Side-chain swaps in a minibinder against ribulose-phosphate 3-epimerase

The surface this binder covers on Mycobacterium bovis ribulose-phosphate 3-epimerase is made mostly of loops. A glycine-rich loop carrying a phenylalanine runs through it, with nonpolar patches and charged side chains nearby. The binder has 71 residues in three helices.

Target sequence: MAGSTGGPLIAPSILAADFARLADEAAAVNGADWLHVDVMDGHFVPNLTIGLPVVESLLAVTDIPMDCHLMIDNPDRWAPPYAEAGAYNVTFHAEATDNPVGVARDIRAAGAKAGISVKPGTPLEPYLDILPHFDTLLVMSVEPGFGGQRFIPEVLSKVRAVRKMVDAGELTILVEIDGGINDDTIEQAAEAGVDCFVAGSAVYGADDPAAAVAALRRQAGAASLHLSL

Starting binder: GKEAKRALDAHKEQMSEEYRKFLKANAGKAKSVDGQFNLFEKEYPELLEELGRLYAEYFKAEEEEAEEAAQ

Co-folded model of the target and the binder:
Amino acid sequence: MAGSTGGPLIAPSILAADFARLADEAAAVNGADWLHVDVMDGHFVPNLTIGLPVVESLLAVTDIPMDCHLMIDNPDRWAPPYAEAGAYNVTFHAEATDNPVGVARDIRAAGAKAGISVKPGTPLEPYLDILPHFDTLLVMSVEPGFGGQRFIPEVLSKVRAVRKMVDAGELTILVEIDGGINDDTIEQAAEAGVDCFVAGSAVYGADDPAAAVAALRRQAGAASLHLSL
Amino acid sequence: GKEAKRALDAHKEQMSEEYRKFLKANAGKAKSVDGQFNLFEKEYPELLEELGRLYAEYFKAEEEEAEEAAQ
């Protein structure tokens, strides 16, 4: 059950959506597996986006499982409220806390799946022992906080290492990737062992976002060595 | 190693500063945050290209250090 549903998961990122029309933008991707929401506080990363009131409003208008990616300082304080609000998965950054296991526990106690993320320049090895406390590992394939960046294929070594552990029965965790995912890059990420693919402009920049989601899902499924459609 | 990491971090700081200036000067020109990023890339493509090169150098240096330590 590595991909939770047996097939690849596509998570459109509303960072590529029109924030003035979020209800419509969520409806445009109604066939997506997760809806990815990037929360940036201007401190952990040099950009500022949306917070809990916007997430709460969006939860009221969509049934798509909500995947909150928290690029914020002090997730110890601020991550559990997203789970309490009804987010399906709440991911915080390893670099933002000295107590990641405690944050994961609090997220899970509030009813959500707990995710941990690492920036491209953050080695995964120091966190391998704590991964059993998490449901999701989000590997960043671009520097978080601003876009226009190309996919960094070197992060896939992190994916392969965790995939090997999961395939060996040593770990149960969903591997998610975010940054530069499109029709040129999704196949190598899928082949490396990714379960869930965050895509922004590849989805919302398409004439038909729902069709783009379906096409990306087929492409990932065809390339995956551990999942199939 | 450490030199590659410092160069990467310095460039990230430069990009952050330029991006904040860009946002101040270009408020409202795109309908999405990713759209704003695309406008920034179009204006300053060399900054993004250099970030990619610096990441490649960083990963290469980390791999070489790991190989040396294993011997």
């Amino acid at each position: 059950m590595a991909g939770s549903t047996g097939g690849p998961l596509i998570a459109p990122s509303i960072l590529a959506a029109d924030f003035a029309r979020l209800a419509d933008e969520a409806a445009a991707v109604n066939g997506a597996d997760w809806l990815h929401v990037d929360v940036m506080d201007g401190h952990f990363v040099p950009n500022l986006t949306i917070g809990l009131p916007v997430v709460e409003s969006l939860l009221a208008v969509t049934d798509i499982p909500m995947d909150c990616h928290l690029m914020i300082d002090n997730p110890d304080r601020w991550a559990p409220p997203y789970a309490e609000a009804g987010a399906y998965n709440v991911t915080f950054h390893a670099e933002a806390t000295d107590n990641p296991v405690g944050v994961a526990r609090d997220i899970r106690a509030a009813g959500a799946k707990a995710g941990i993320s690492v920036k491209p320049g953050t080695p995964l090895e120091p966190y391998l022992d704590i991964l059993p406390h998490f449901d999701t590992l989000l590997v960043m394939s671009v520097e978080p906080g601003f876009g226009g960046q190309r996919f960094i294929p070197e992060v896939l070594s992190k994916v392969r290492a965790v995939r090997k552990m999961v395939d060996a029965g040593e770990l149960t965790i969903l591997v998610e990737i975010d940054g530069g995912i499109n029709d040129d890059t999704i196949e190598q990420a899928a082949e490396a062992g990714v379960d869930c693919f965050v895509a922004g402009s590849a989805v919302y920049g398409a004439d038909d976002p729902a069709a783009a989601v379906a096409a990306l899902r087929r492409q990932a499924g065809a390339a995956s060595l551990h999942l199939s459609l | 190693g450490k030199e590659a990491k410092r160069a990467l971090d310095a460039h990230k700081e430069q990009m952050s500063e330029e991006y904040r200036k860009f946002l101040k000067a270009n408020a409202g020109k795109a309908k999405s945050v990713d759209g704003q990023f695309n406008l920034f890339e179009k204006e300053y493509p060399e900054l993004l290209e250099e970030l990619g090169r610096l990441y490649a150098e960083y990963f290469k240096a980390e791999e070489e250090e790991a190989e040396e330590a294993a011997q």

All structures and binding changes here are computed, and none has been checked by measurement.

At the start, the binder's M15, Y19 and F37 gather around target F146. Binder V33 and D34 hydrogen-bond backbone to backbone with target L15, while binder K12 and Y55 engage target E143.

Round 1 is S16W, in helix 1, and there is reason to expect binding that is neither stronger nor weaker. Serine touches target P46, and tryptophan extends that reach to G145 and F146. The extra coverage brings no apparent benefit, so the starting design remains the running best.

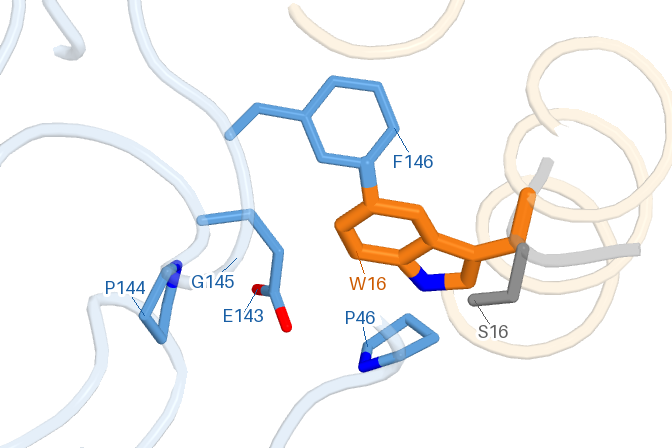
S16W beside target P46, G145 and F146, with the old side chain gray, the new one orange and target residues blue. Only one of the repeated predictions is pictured each time, with dashes for its possible hydrogen bonds; the discussion ignores those that don't recur across predictions.

Round 2 tries L51N in helix 3. According to the prediction, the binder holds the target no better or worse. Leucine only grazes target Q149, whereas asparagine hydrogen-bonds to it. Helix 1 loses contacts with target P46 and F146, perhaps offsetting that bond. The running best stands.

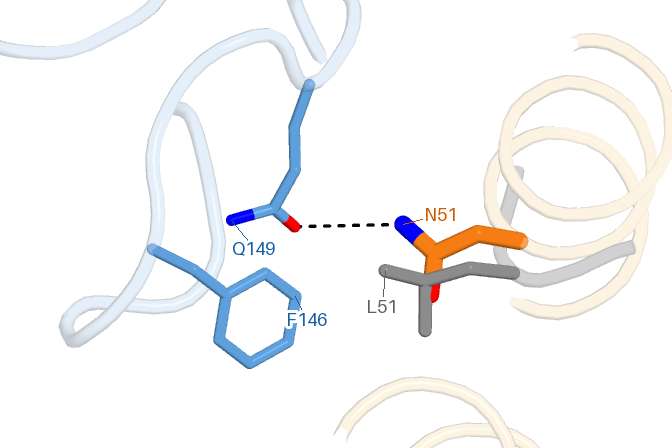
L51N near target F146 and Q149.

Round 3 combines S16A/L51N/E67A, and my read of the prediction is a probable gain in affinity. Binder A16 still touches target P46, N51 only brushes target Q149 this time, and position 67 in helix 3 has no lasting contact either way. Elsewhere, binder D34 gains a hydrogen bond to target S201, and binder F37 reaches target L15. Alanine may stabilize the helices, but no single swap can take the credit. All three carry forward.

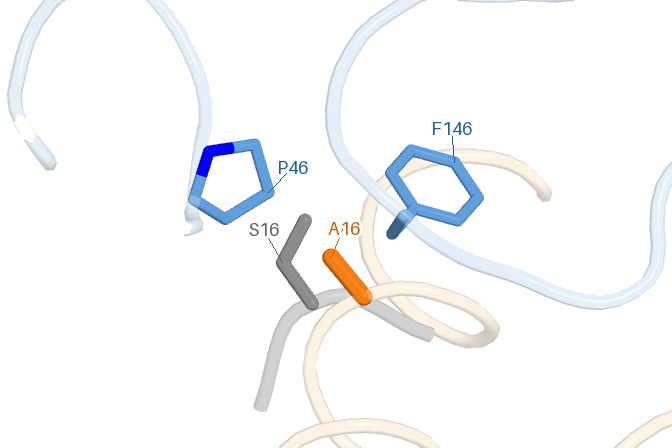
S16A next to target P46 and F146.

When R6K/N38Q/G52E is applied in round 4, modelled binding should persist about unchanged. Position 6 stays off the interface, and position 38 still only skims target S201. The new E52 in helix 3 forms a salt bridge with target R150, where glycine offered nothing, but binder D34 loses its bond to target S201. Exposed salt bridges often add little because water competes for the charges. The set is dropped.

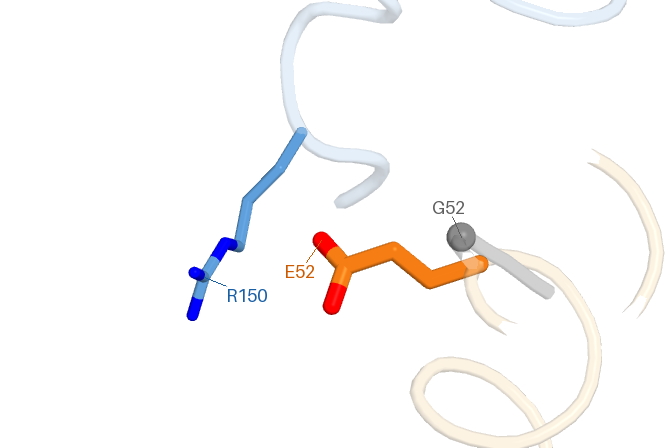
G52E alongside target R150.

Round 5's variant, K12Y/F37Q/Y55M, is predicted to bind less tightly than the running best. Target E143 loses both its salt bridge from binder K12 and its hydrogen bond from binder Y55. In helix 2, Q37 still touches target G147 but gives up the ring's contacts with L15 and F146. Either the polar or the nonpolar losses could be responsible, and none of the swaps is kept.

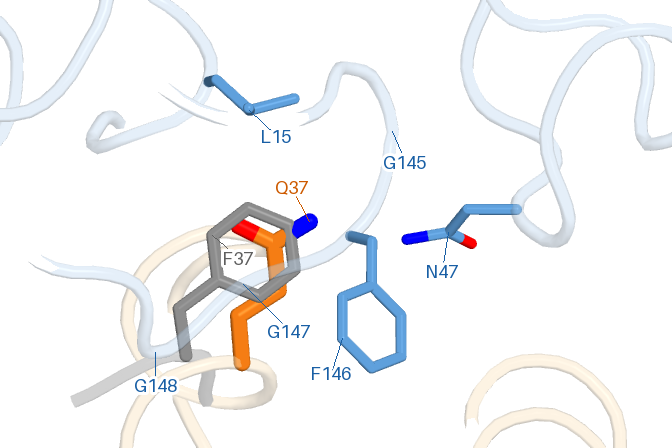
F37Q among target L15, F146 and G147.

Round 6 is M15L, in helix 1, and here computed binding holds steady. Leucine rests against target F146 as methionine does, so in this background either nonpolar side chain seems adequate. Methionine stays.

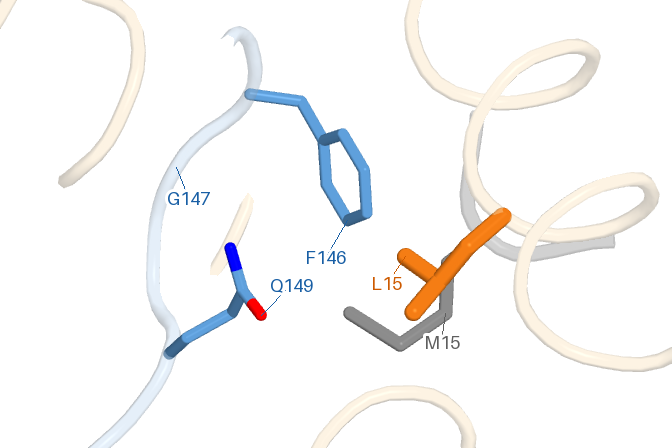
M15L near target F146, G147 and Q149.

Round 7 brings L48K to helix 3, with reason to expect slightly stronger binding. Lysine keeps leucine's contacts with target G148 and Q149 and adds R150. Since lysine and arginine are both positive, that contact probably relies on their hydrocarbon stretches. Binder M15 and F40 also settle against target G148, although binder E41 loses its salt bridge to target R150. K48 joins the running best.

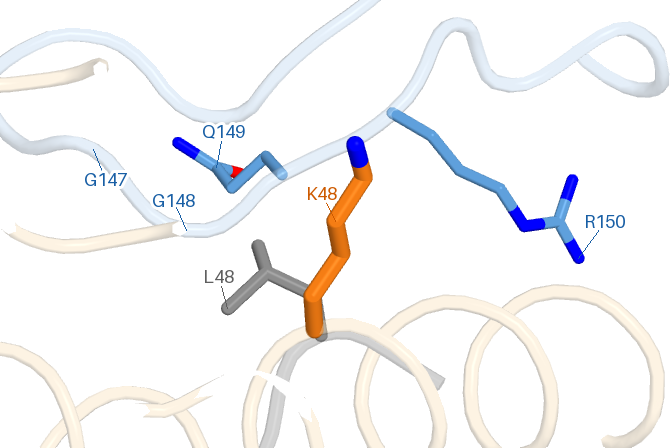
L48K beside target G148, Q149 and R150.

Round 8 repeats M15L, now with K48 present. According to the prediction, the binder becomes far worse at holding the target. Methionine touches target F146 and G148 in this background, but the leucine variant cannot be placed reliably, so there are no new contacts to explain the drop. Possibly the fit now depends on methionine's flexible, unbranched chain. M15 is retained.

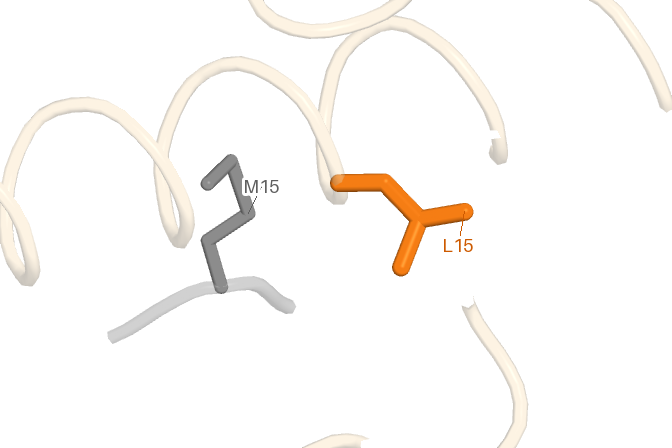
The M15L site, with the previous binder laid onto the new pose.

Round 9 tests K12L in helix 1, and I read the prediction as a likely gain in affinity. Leucine stays against target E143 without the salt bridge, and binder A16 picks up target F146. Leucine suits helices and is cheaper to shield from water than lysine, which may outweigh the lost charge pair. L12 carries forward.

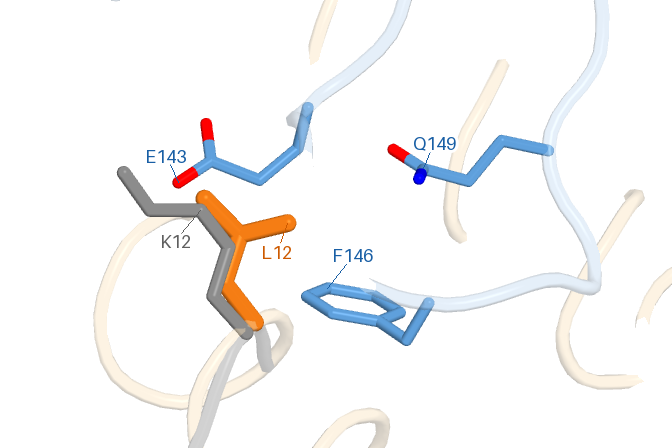
K12L with target E143, F146 and Q149.

With Y58L in round 10, the predicted hold on the target stays about the same. In helix 3, tyrosine both touches target G121 and hydrogen-bonds to its backbone. Leucine only touches it, suggesting that the bond is dispensable. The running best keeps Y58.

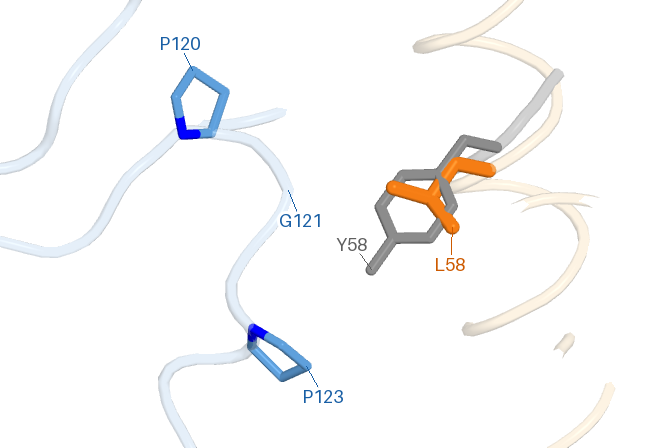
Y58L near target P120, G121 and P123.

Round 11's M15F/K48I/N51S variant is expected to bind about as tightly as the running best. Binder F15 keeps target F146 and binder I48 keeps target R150, but both let go of G148, and S51 makes no lasting contact. New hydrogen bonds from binder Y19 and D34 to that target loop's backbone may compensate. The swaps are left behind.

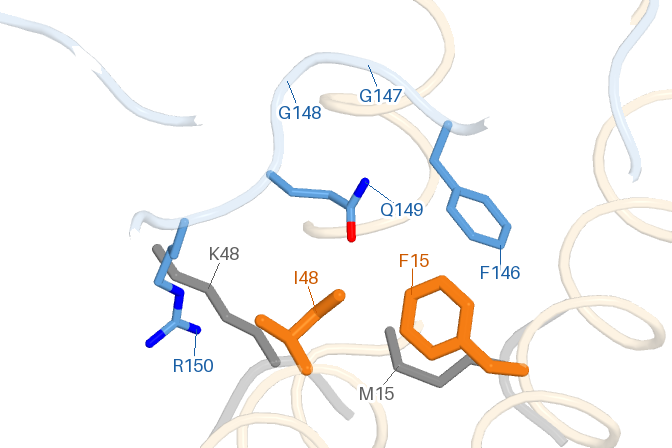
M15F and K48I along target F146 through R150.

Round 12 is M15F/K31S/V33L, which lowers predicted binding sharply. Binder F15 again misses target G148, and loop position 31 is marginal before and after. At the start of helix 2, L33 still touches target L15 but loses valine's contact with target F19, and the backbone bonds from binder positions 33 and 34 to L15 disappear. Losing that anchor is a plausible cause, though the blame cannot be assigned to one swap. The set is discarded.

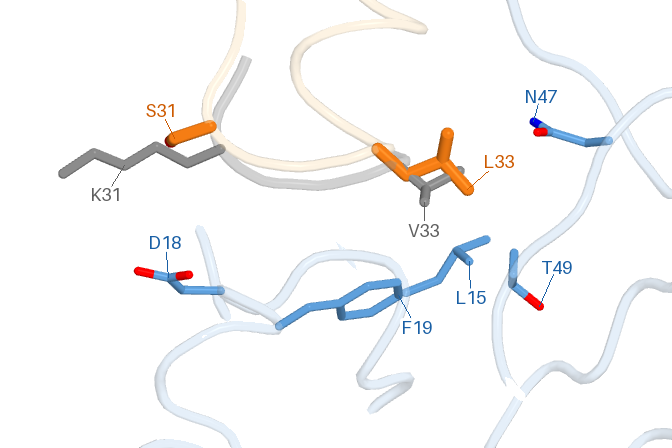
V33L and K31S near target L15, D18 and F19.

For round 13, F59H in helix 3 gives reason to expect weaker binding. Phenylalanine lies against target E154 and V155. Histidine keeps E154 and hydrogen-bonds to the backbone of target P120, but loses V155. The smaller, polar ring apparently cannot replace the nonpolar contact, so F59 stays.

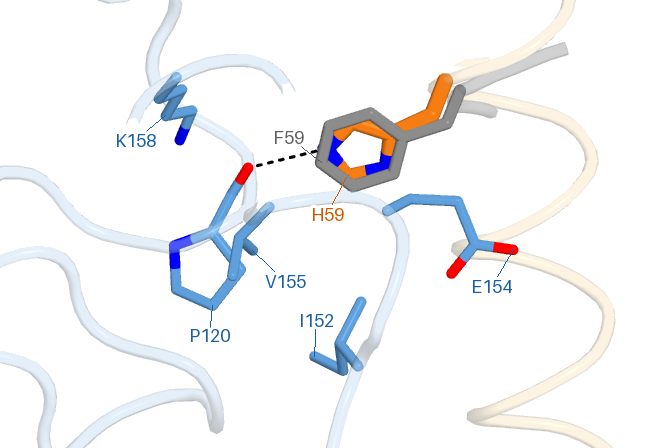
F59H among target P120, E154 and V155.

Round 14 tries F37Y, which the prediction finds no better or worse at holding the target. The ring keeps target F146 and G147 while trading L15 and G145 for G148 and Q149. Binder Y19 and R20 gain bonds to the target backbone as other contacts lapse. It looks like an even exchange, and F37 remains.

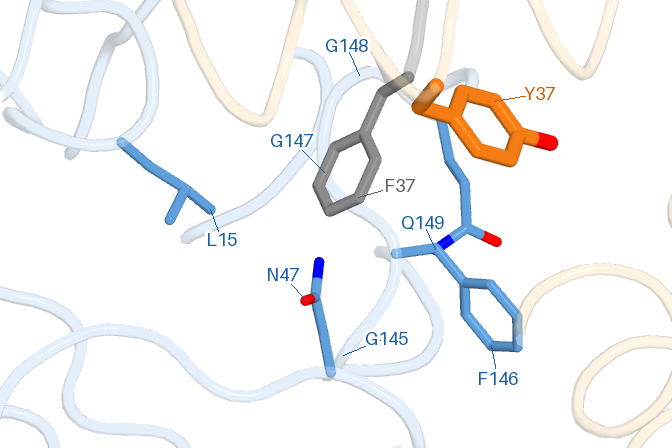
F37Y beside target L15 and G145 through Q149.

Round 15 combines V33L/D34E/A66E, and my read is a slight loss of predicted affinity. Binder L33 again misses target F19, but the backbone bonds to target L15 survive. Binder E34 preserves aspartate's bonds to target S201 and adds contact with G200. In helix 3, E66 puts a negative charge near target E125, where alanine made no contact. That repulsion or the missing F19 contact could explain the dip. The running best is unchanged.

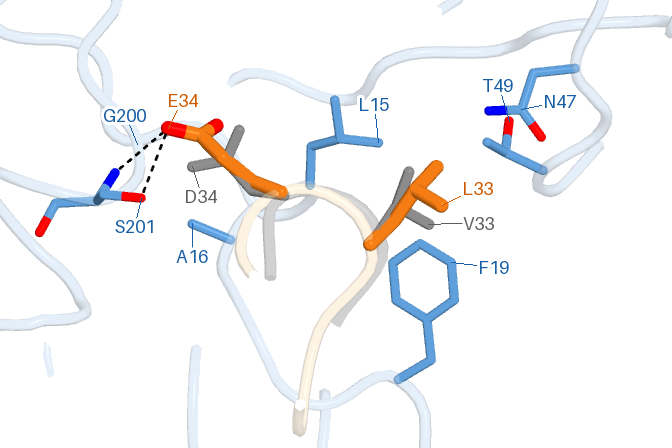
D34E and V33L with target L15, F19, G200 and S201.

When F37L is applied in round 16, modelled binding should weaken. Phenylalanine spans target L15, G145, F146 and G147, whereas leucine reaches only F146. Given that tyrosine is tolerated, a broad, flat ring seems to suit the backbone exposed by these glycines. F37 is kept.

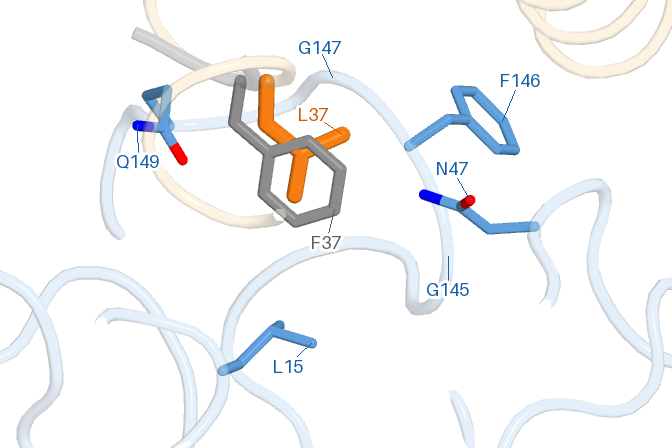
F37L near target L15, G145, F146 and G147.

Round 17 takes M15F alone, and this variant is predicted to bind less tightly than the running best. Phenylalanine touches target F146 and G148 just as methionine does, while binder A16 loses F146. The contacts explain little, though a rigid ring may crowd its neighbors in a way that the accompanying swaps in round 11 relieve. Methionine stays.

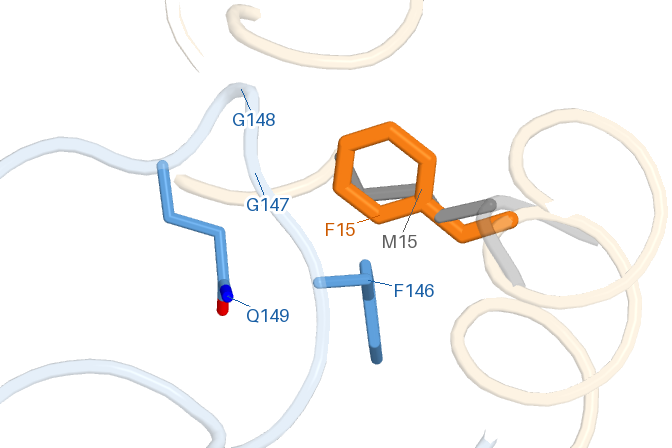
M15F against target F146, G147, G148 and Q149.

The best design overall comes from round 9 and carries K12L/S16A/L48K/L51N/E67A. It is predicted to bind far better than the start, with a confidently modelled interface.

Final binder: GKEAKRALDAHLEQMAEEYRKFLKANAGKAKSVDGQFNLFEKEYPELKEENGRLYAEYFKAEEEEAAEAAQ

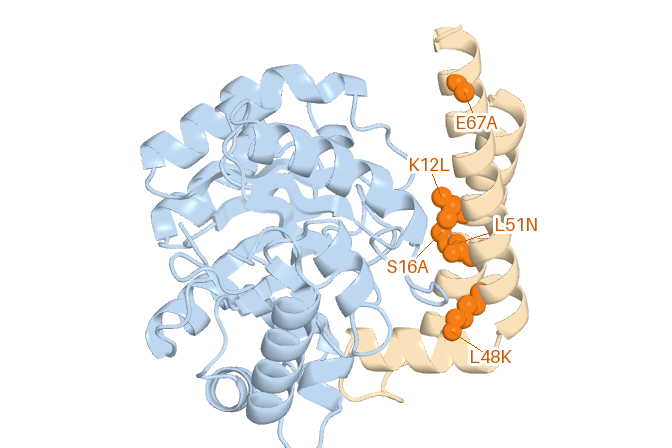
The whole final complex, with the target pale blue, the binder pale orange and side chains changed from the start as orange spheres.

The predictions favor a binder that surrounds target F146 and its neighboring glycines with an aromatic ring at binder position 37, flexible methionine at 15 and the unchanged Y19. They also favor leucine at 12 beside target E143, phenylalanine at 59 against target E154 and V155, and, slightly, lysine at 48. Binder V33 and D34 appear to anchor helix 2 to target L15 and S201. The binder's A16, N51 and A67 help as a group, while Y55 is never tested alone.

The predictions argue against a nonaromatic residue at binder position 37, histidine at 59 and, more tentatively, leucine at 33 or an acid near target E125. Replacing binder M15 is risky, since a swap tolerated in one background can be costly in the next. An added hydrogen bond or salt bridge is no guarantee of better predicted binding on this surface, so preserve the nonpolar fit and backbone pairing first.